Engineer: The target is a DUF3850 domain-containing protein from Eubacteriales: MKLHELKILPKFYEKVTSGEKRFEIRKDDRHFKVGDLIRLSEFDNDYTGRDCLFEIIYKLDGGNYGLEKGYCILSIKPYRTDTYLGLTR

The starting binder is: GLSPEVEAAIKEIVDEGIREFAEELEEDIDPEDEELARKLAAVYKAKTLDEMFKKLNEMGFSPDEEQEALDYLSTRFFSRADERLEAYLAALNQ

Predicted starting complex, target first:
């Protein structure tokens, strides 16, 4: 299980935290795998101090079905941890 | 592995989703500037995912602009995904 740290614009941070945005399309430059975690940190010229944690539950590799090679689509779900694990805010 | 029939079905689901996304997009785009808005409009007239990436590559987006376009796509296209599309996407990772 690996933790990936990614930036997200405030308007999309609101949508991913509301549950409206359930997927990420990213360059596949971090070796994303199902079961890994993603921390999406709100960033608008600087980090705002908000972030949320998600688990990758599905991955579509690029080069298939019109998705360009070098990109991937990640299906994500909210990941909650107790503070004792040190991964919560 | 997947059969040609399953692969064609997955492609059809993806392309259908792109077309539905294009119909809804005008209501939810809040672009930062006029040039970005023009670039995004051109990209989102695509009717297939591969056409969308072709236009994305043609429009000269910076890396940050590219990610913003992808975030619009992933917000609207897949926010309406049903369990069937998610199951097909999961099968692709096996």
């Amino acid at each position: 299980m690996k933790l990936h740290e990614l930036k997200i614009l405030p308007k999309f941070y609101e949508k991913v935290t509301s549950g409206e945005k359930r997927f990420e399309i990213r360059k596949d430059d971090r070796h994303f795998k199902v079961g890994d975690l993603i921390r999406l940190s709100e960033f608008d010229n600087d980090y705002t101090g908000r972030d949320c944690l998600f688990e990758i539950i599905y991955k579509l590799d690029g080069g298939n079905y019109g998705l360009e090679k070098g990109y991937c689509i990640l299906s994500i779900k909210p990941y909650r941890t107790d503070t004792y694990l040190g991964l919560t805010r | 592995g997947l059969s040609p029939e399953v692969e064609a079905a997955i492609k059809e689901i993806v392309d259908e989703g792109i077309r539905e996304f294009a119909e809804e997009l005008e209501e939810d785009i809040d672009p930062e500037d006029e040039e970005l808005a023009r670039k995004l409009a051109a990209v989102y007239k695509a009717k297939t995912l591969d056409e969308m990436f072709k236009k994305l590559n043609e429009m000269g987006f910076s890396p940050d602009e590219e990610q913003e376009a992808l975030d619009y796509l992933s917000t609207r296209f897949f926010s309406r995904a049903d369990e069937r599309l998610e199951a097909y996407l999961a099968a692709l990772n096996q």

Analyst: All structures and outcomes here are computed predictions, not laboratory measurements.

Engineer: The first step is E66D/R76I. Binder E66 lies against target Y71 and hydrogen-bonds to it, while binder R76 grazes target E20. Is this an improvement over the start?

Analyst: No, it is predicted to be a large step backward, so the start remains the running best. The binder cannot be placed reliably. The shorter aspartate may fall short of target Y71, but either replacement could be responsible.

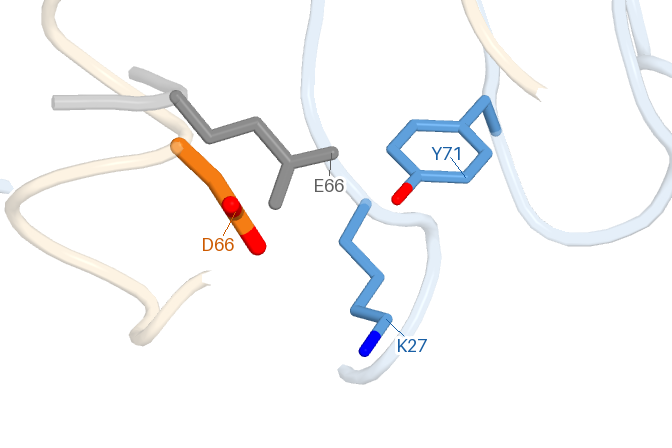
Binder E66D beside target K27 and Y71, with the old side chain gray, the new one orange and target residues blue. Only one of the repeated predictions is pictured each time, with dashes for its possible hydrogen bonds; the text follows the consensus of the predictions, so the two can differ.

Engineer: In helix 4, binder L89 touches target L60, and binder N93 hydrogen-bonds to the backbone of target K59. What does L89M/N93H do to engagement?

Analyst: Stronger engagement is predicted, and this becomes the running best. The methionine reaches target Y58, K59 and L60, while the histidine trades the hydrogen bond for contact with target V34 and Y58. A longer, flexible chain and a ring plausibly cover this largely nonpolar patch better, though neither is tested alone.

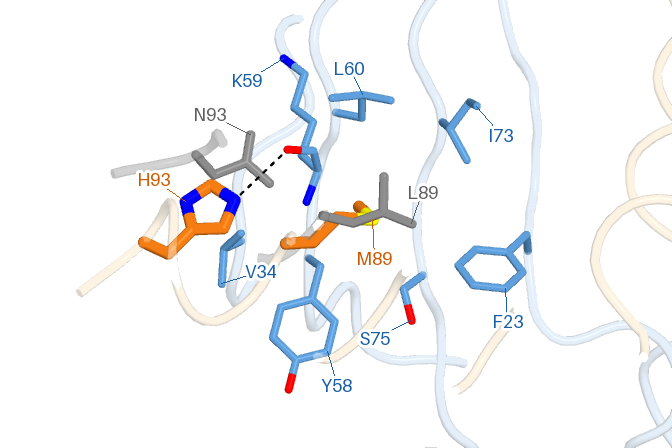
Binder L89M/N93H among target V34, Y58, K59 and L60.

Engineer: Binder K11 rests on target Y65. Binder D82 touches target F23 and forms a salt bridge with target R22. Does K11A/D82A represent an improvement?

Analyst: No, a large predicted regression. Binder A11 has no lasting contact, A82 keeps only target F23, and binder D50 stops nestling against target G66. Losing either the salt bridge or the lysine's long carbon chain against the tyrosine could explain it.

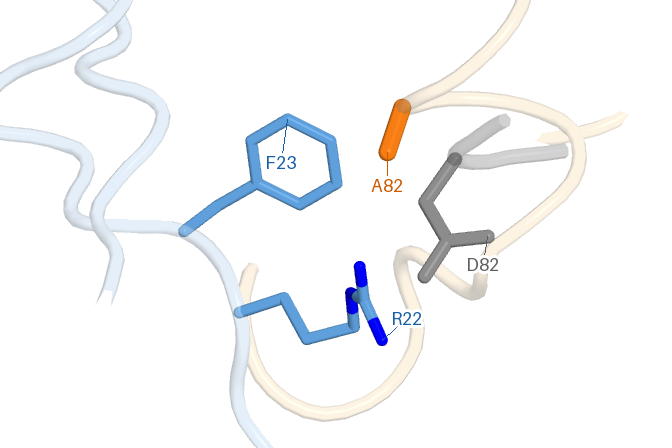
Binder D82A beside target R22 and F23.

Engineer: Binder S3, in a loop, has no regular target partner, and D82 again starts against target R22 and F23. Good or bad for binding: S3R/D82A?

Analyst: Neither, as modelled, so the running best stands. The new arginine finds no steady partner, and the alanine again keeps only target F23. The salt bridge thus looks dispensable, pointing to K11A as the likely problem in the previous step.

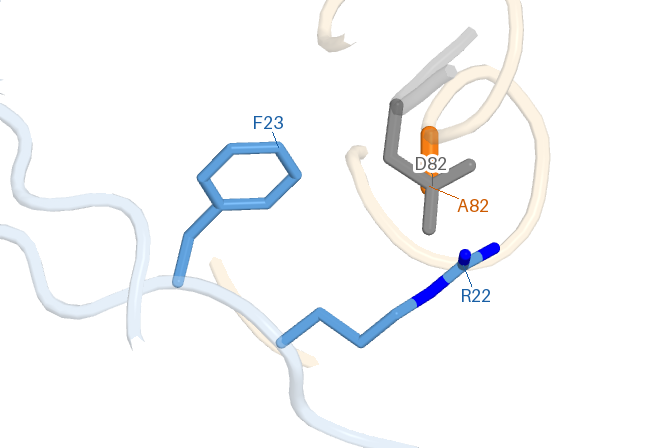
Binder D82A with target R22 and F23.

Engineer: Binder V14 brushes target Y65, binder Y44 has no stable target contact, and binder D50 sits against target G66, their backbones hydrogen-bonded. Briefly, V14L/Y44K/D50A and binding?

Analyst: It improves predicted binding, and all three carry forward. The leucine reaches target I73, the lysine stays off the interface, and the alanine retains the backbone bond. Binder L2, I10 and F77 gain contact with target Y65, L60 and I25, respectively. Broader hydrophobic contact may outweigh binder D82 losing its salt bridge and S74 leaving target F23, but no single replacement can be credited.

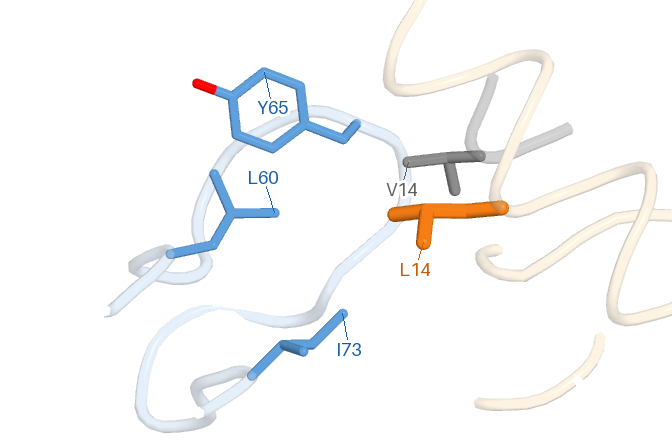
Binder V14L among target L60, Y65 and I73.

Engineer: Binder F53 lies across target L67, E68 and Y71, and binder E66 hydrogen-bonds to that tyrosine. Is F53V/E66K an improvement over the running best?

Analyst: No, the prediction is a step backward. The valine only skims target E68 and the lysine target Y71, although binder D82 regains its salt bridge. Removing both the ring and the hydrogen-bond acceptor probably loosens the hold around the tyrosine.

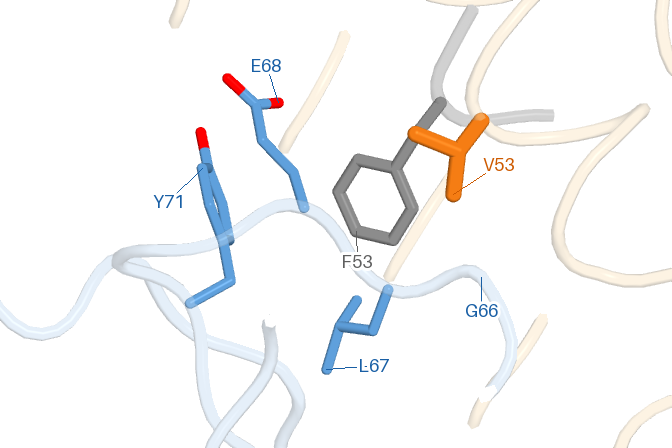
Binder F53V beside target G66, L67, E68 and Y71.

Engineer: Binder F53 starts with those same contacts, and binder L85 leans on target F23. What follows for engagement from F53Y/L85A?

Analyst: Much weaker engagement is expected. The new tyrosine keeps only target Y71, and the alanine has no steady contact. Binder N57 loses its hydrogen bond to target E68, and binder F77 and E86 leave target I25 and Y58. The added hydroxyl may fit poorly, while alanine seems too short to reach target F23.

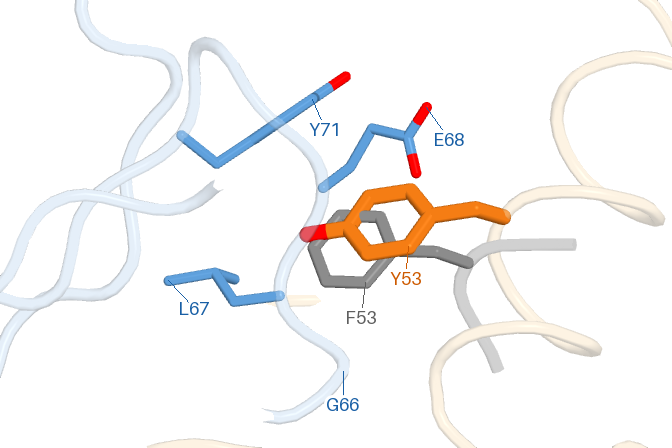
Binder F53Y beside target G66, L67, E68 and Y71.

Engineer: Binder T75 touches target K15, binder S79 grazes target E20, and binder L85 meets target F23. Does T75M/S79Y/L85N improve binding?

Analyst: No, it is a large computed regression. The binder shifts: the methionine meets target F12, the tyrosine finds no lasting partner, and the asparagine merely brushes target R22. Binder Y88 now touches target F23, but binder L2 and E86 lose contacts. As in the last step, removing a leucine from that aromatic ring may contribute.

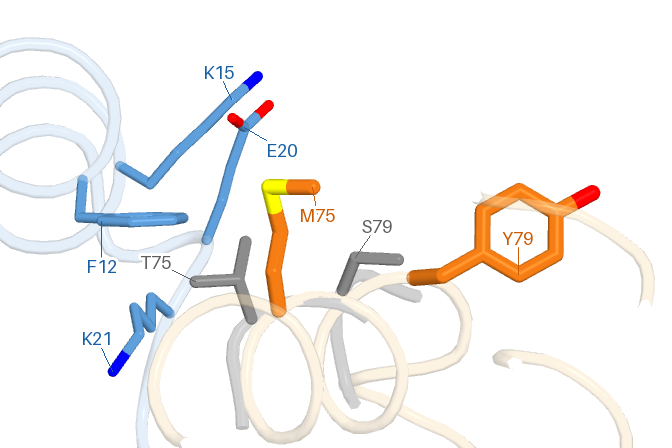
Binder T75M/S79Y near target F12, K15, E20 and K21.

Engineer: Binder L14 touches target I73, and binder L49 covers target G66 and L67. Binder Q67 lies against target R26 and hydrogen-bonds to the backbone of target I25. Is L14I/L49W/Q67E good or bad?

Analyst: Very bad for predicted binding. No trustworthy arrangement emerges, so contacts cannot explain it. Tryptophan might crowd the target loop, and glutamate lacks glutamine's side-chain hydrogen-bond donor.

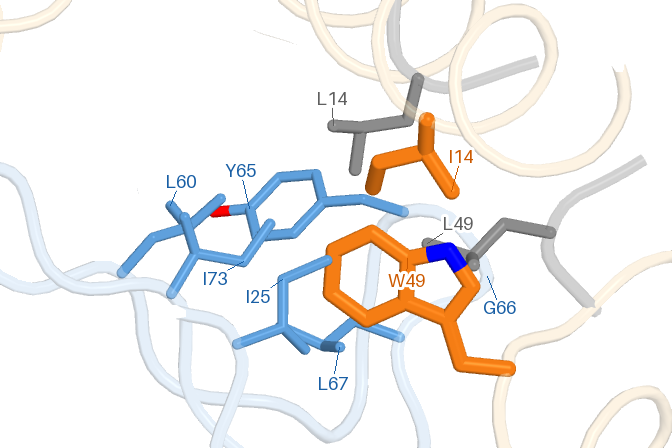
Binder L14I/L49W, overlaid on the earlier pose, near target G66, L67 and I73.

Engineer: Binder F61, in a loop, has no consistent target contact, while binder L70 sits against target I25 and Y71. In short, what does F61L/L70Y do?

Analyst: It impairs modelled binding. Binder L61 stays uninvolved and Y70 keeps the same partners. Binder E86 gains target F23, but binder E66 and M89 no longer press against target Y71 and I73. The bulkier ring may nudge the surfaces apart.

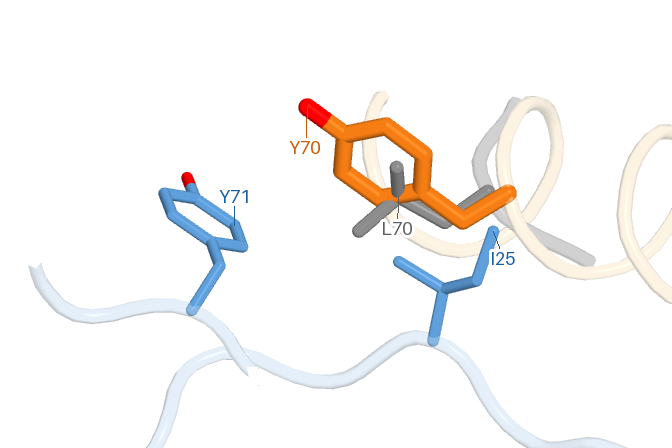
Binder L70Y beside target I25 and Y71.

Engineer: Binder Q67 engages target I25 and R26, and binder M89 now spans target F23, Y58, K59, L60 and I73. Does Q67Y/M89R improve on the running best?

Analyst: No, it is a long step backward in the prediction, with no dependable placement to inspect. Arginine would bring charge into a mostly hydrophobic patch, and tyrosine may not reproduce glutamine's bond to the target backbone.

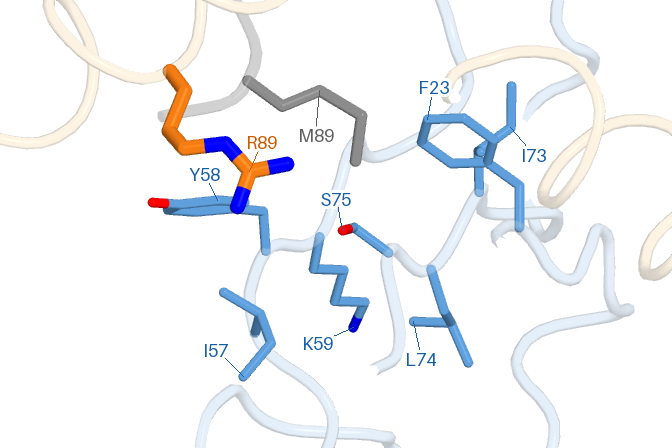
Binder M89R, overlaid on the earlier pose, among target F23, Y58, K59 and I73.

Engineer: Binder L73 and S74 both touch target I25, and the serine hydrogen-bonds to target K21. How does L73I/S74A affect engagement?

Analyst: Weaker engagement is predicted. Both still reach target I25, but alanine cannot make the serine's bond. Binder N57 and E86 also lose hydrogen bonds to target E68 and S75. The missing hydroxyl is a plausible cause, though isoleucine's different branching could matter too.

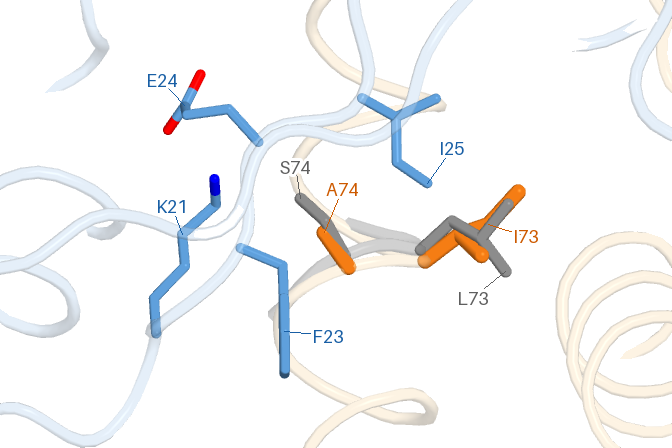
Binder L73I/S74A beside target K21, F23, E24 and I25.

Engineer: Binder S74 starts with those same partners, and binder H93 rests against target V34 and Y58. Does S74R/H93I represent an improvement?

Analyst: No, a severe predicted regression. The complex is too uncertain to read contacts from. Arginine may be too large for the serine's space and repel target K21, but its effect cannot be separated from H93I.

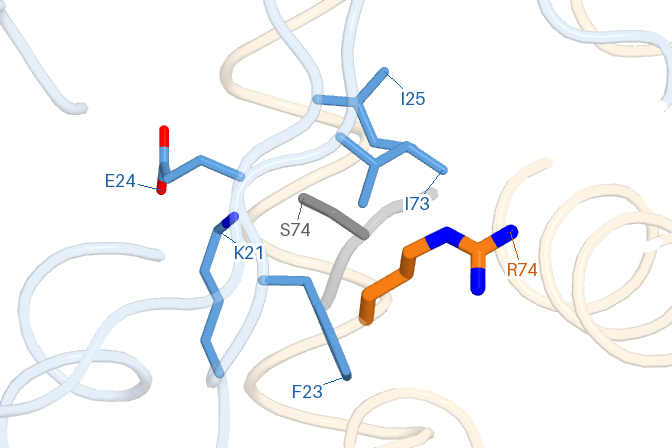
Binder S74R, overlaid on the earlier pose, near target K21, F23, E24 and I25.

Engineer: Binder E26 and E83 have no steady target partners, and binder S79 just brushes target E20. Good or bad: E26K/S79G/E83P?

Analyst: Very bad, as modelled. Contacts at those positions are unchanged, yet binder I10, L14 and F53 lose target L60, I73 and L67, respectively, while binder A50 and L92 gain contacts. Glycine and proline both tend to destabilize helices, so a disturbed helix 4 could explain these distant changes.

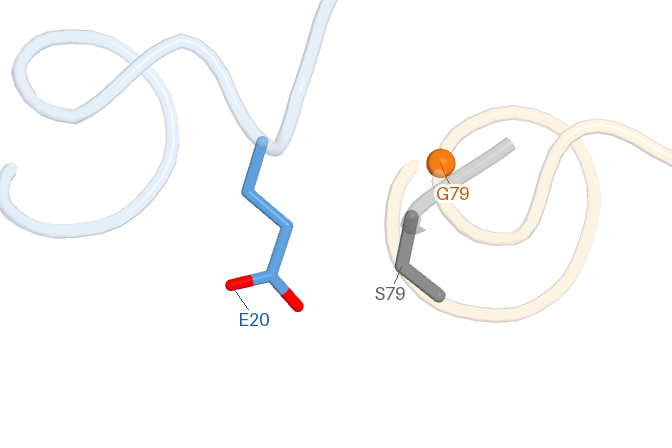
Binder S79G beside target E20.

Engineer: Binder E68 touches target L9, and binder L70 meets target I25 and Y71. Briefly, E68M/L70V and binding?

Analyst: It greatly impairs predicted binding. The methionine only skims target L9 and F12, and the valine keeps just target I25. Binder E66 stops leaning on target Y71 and binder E86 loses its hydrogen bond, though binder D82 recovers its salt bridge. Valine may be too short where tyrosine seemed too bulky.

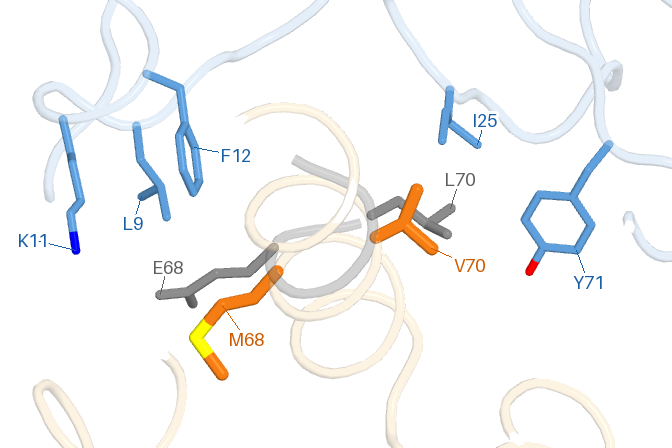
Binder E68M/L70V among target L9, F12, I25 and Y71.

Engineer: Binder E7 hydrogen-bonds to target N64 and touches target Y65, while binder E68 meets target L9. Binder E86 has a salt bridge to target R22, contact with target Y58 and a hydrogen bond to target S75. Is E7A/E68L/E86Q an improvement?

Analyst: No, it is predicted to be on par, and is not kept. The alanine retains target Y65, the leucine moves to target F12, and the glutamine keeps target Y58 and S75. Salt bridges from binder positions 71 and 86 disappear, while one forms between binder D28 and target K11. These glutamates' charges seem dispensable, which also casts suspicion on L70V in the previous step.

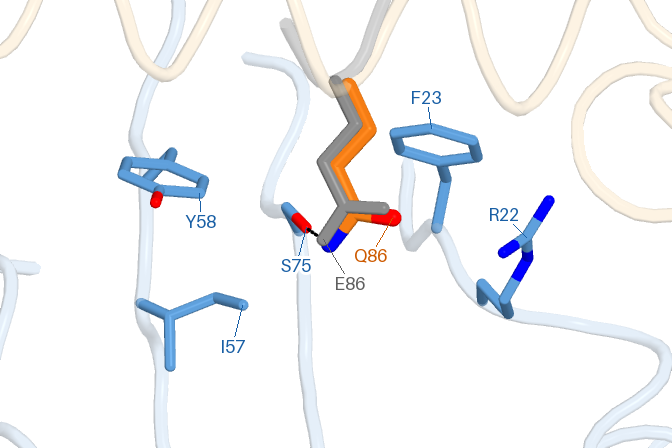
Binder E86Q among target R22, F23, Y58 and S75.

Engineer: Binder S79 grazes target E20, and binder E86 again engages target R22, Y58 and S75. What is the consequence of S79F/E86V?

Analyst: Weaker engagement is expected. The phenylalanine hardly reaches target E20, and the valine touches only target F23, although binder M89 gains target S75. Given the glutamine result, binder position 86 may need length and hydrogen bonding more than charge, but S79F could contribute.

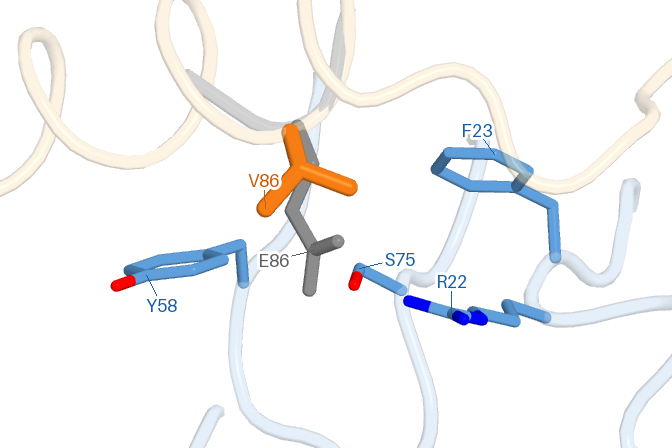
Binder E86V among target R22, F23, Y58 and S75.

Engineer: Binder E24 has no lasting target contact, and binder A90 touches target Y58. Does E24V/A90K represent an improvement?

Analyst: Yes, a predicted improvement, and it becomes the running best. The valine stays off the interface, the lysine lies against target Y58, and binder E86 gains target F23. Lysine's long chain may cover the tyrosine better, but the contacts do not establish which replacement helps.

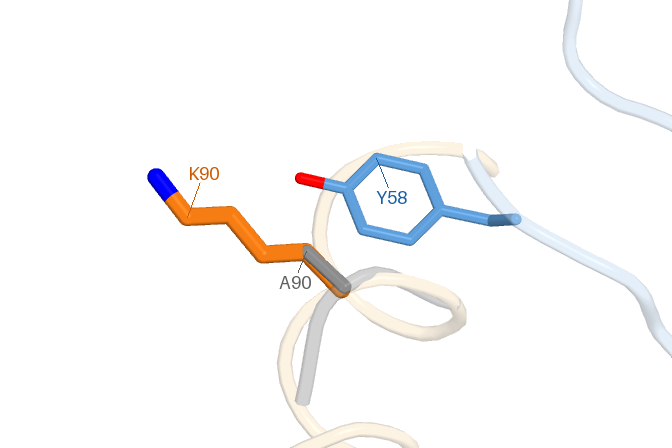
Binder A90K beside target Y58.

Engineer: Which design is best overall?

Analyst: The one carrying V14L/E24V/Y44K/D50A/L89M/A90K/N93H. It is predicted to bind far better than the start, with a confidently modelled interface. Its sequence is: GLSPEVEAAIKEILDEGIREFAEVLEEDIDPEDEELARKLAAVKKAKTLAEMFKKLNEMGFSPDEEQEALDYLSTRFFSRADERLEAYMKALHQ

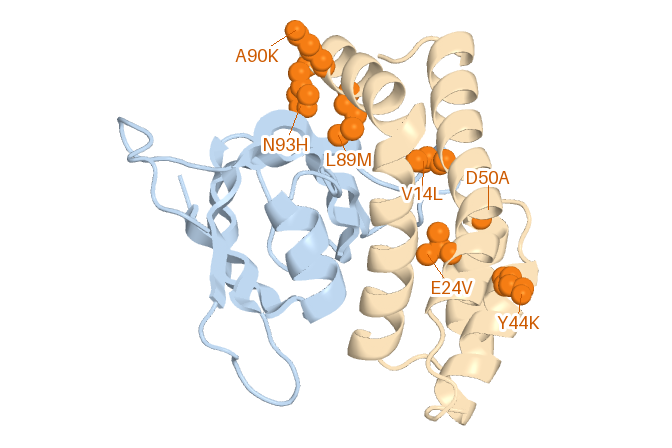
The whole final complex, with the target pale blue, the binder pale orange and side chains that differ from the start as orange spheres.

Engineer: What does this target want from a binder?

Analyst: The predictions favor broad nonpolar contact, much of it from helix 4. That means methionine at binder 89 over target F23, Y58, L60 and I73, with binder K90 and H93 also on target Y58. Leucines at binder 14, 70 and 85 meet target I73, I25 and F23, respectively. Binder F53 covers target L67 and Y71, and binder K11 supplies a long chain against target Y65.

They also favor keeping polar side chains at binder E66, Q67, S74 and E86, which hydrogen-bond to target Y71, the I25 backbone, K21 and S75, respectively. Salt bridges to target R22 appear less important.

Because the replacements come in groups, preferences at single positions remain inferences. On that basis, the predictions favor avoiding shortened side chains at binder 11 and 85, size changes at 53 and 70, arginine at 74 or 89, and glycine or proline within helix 4.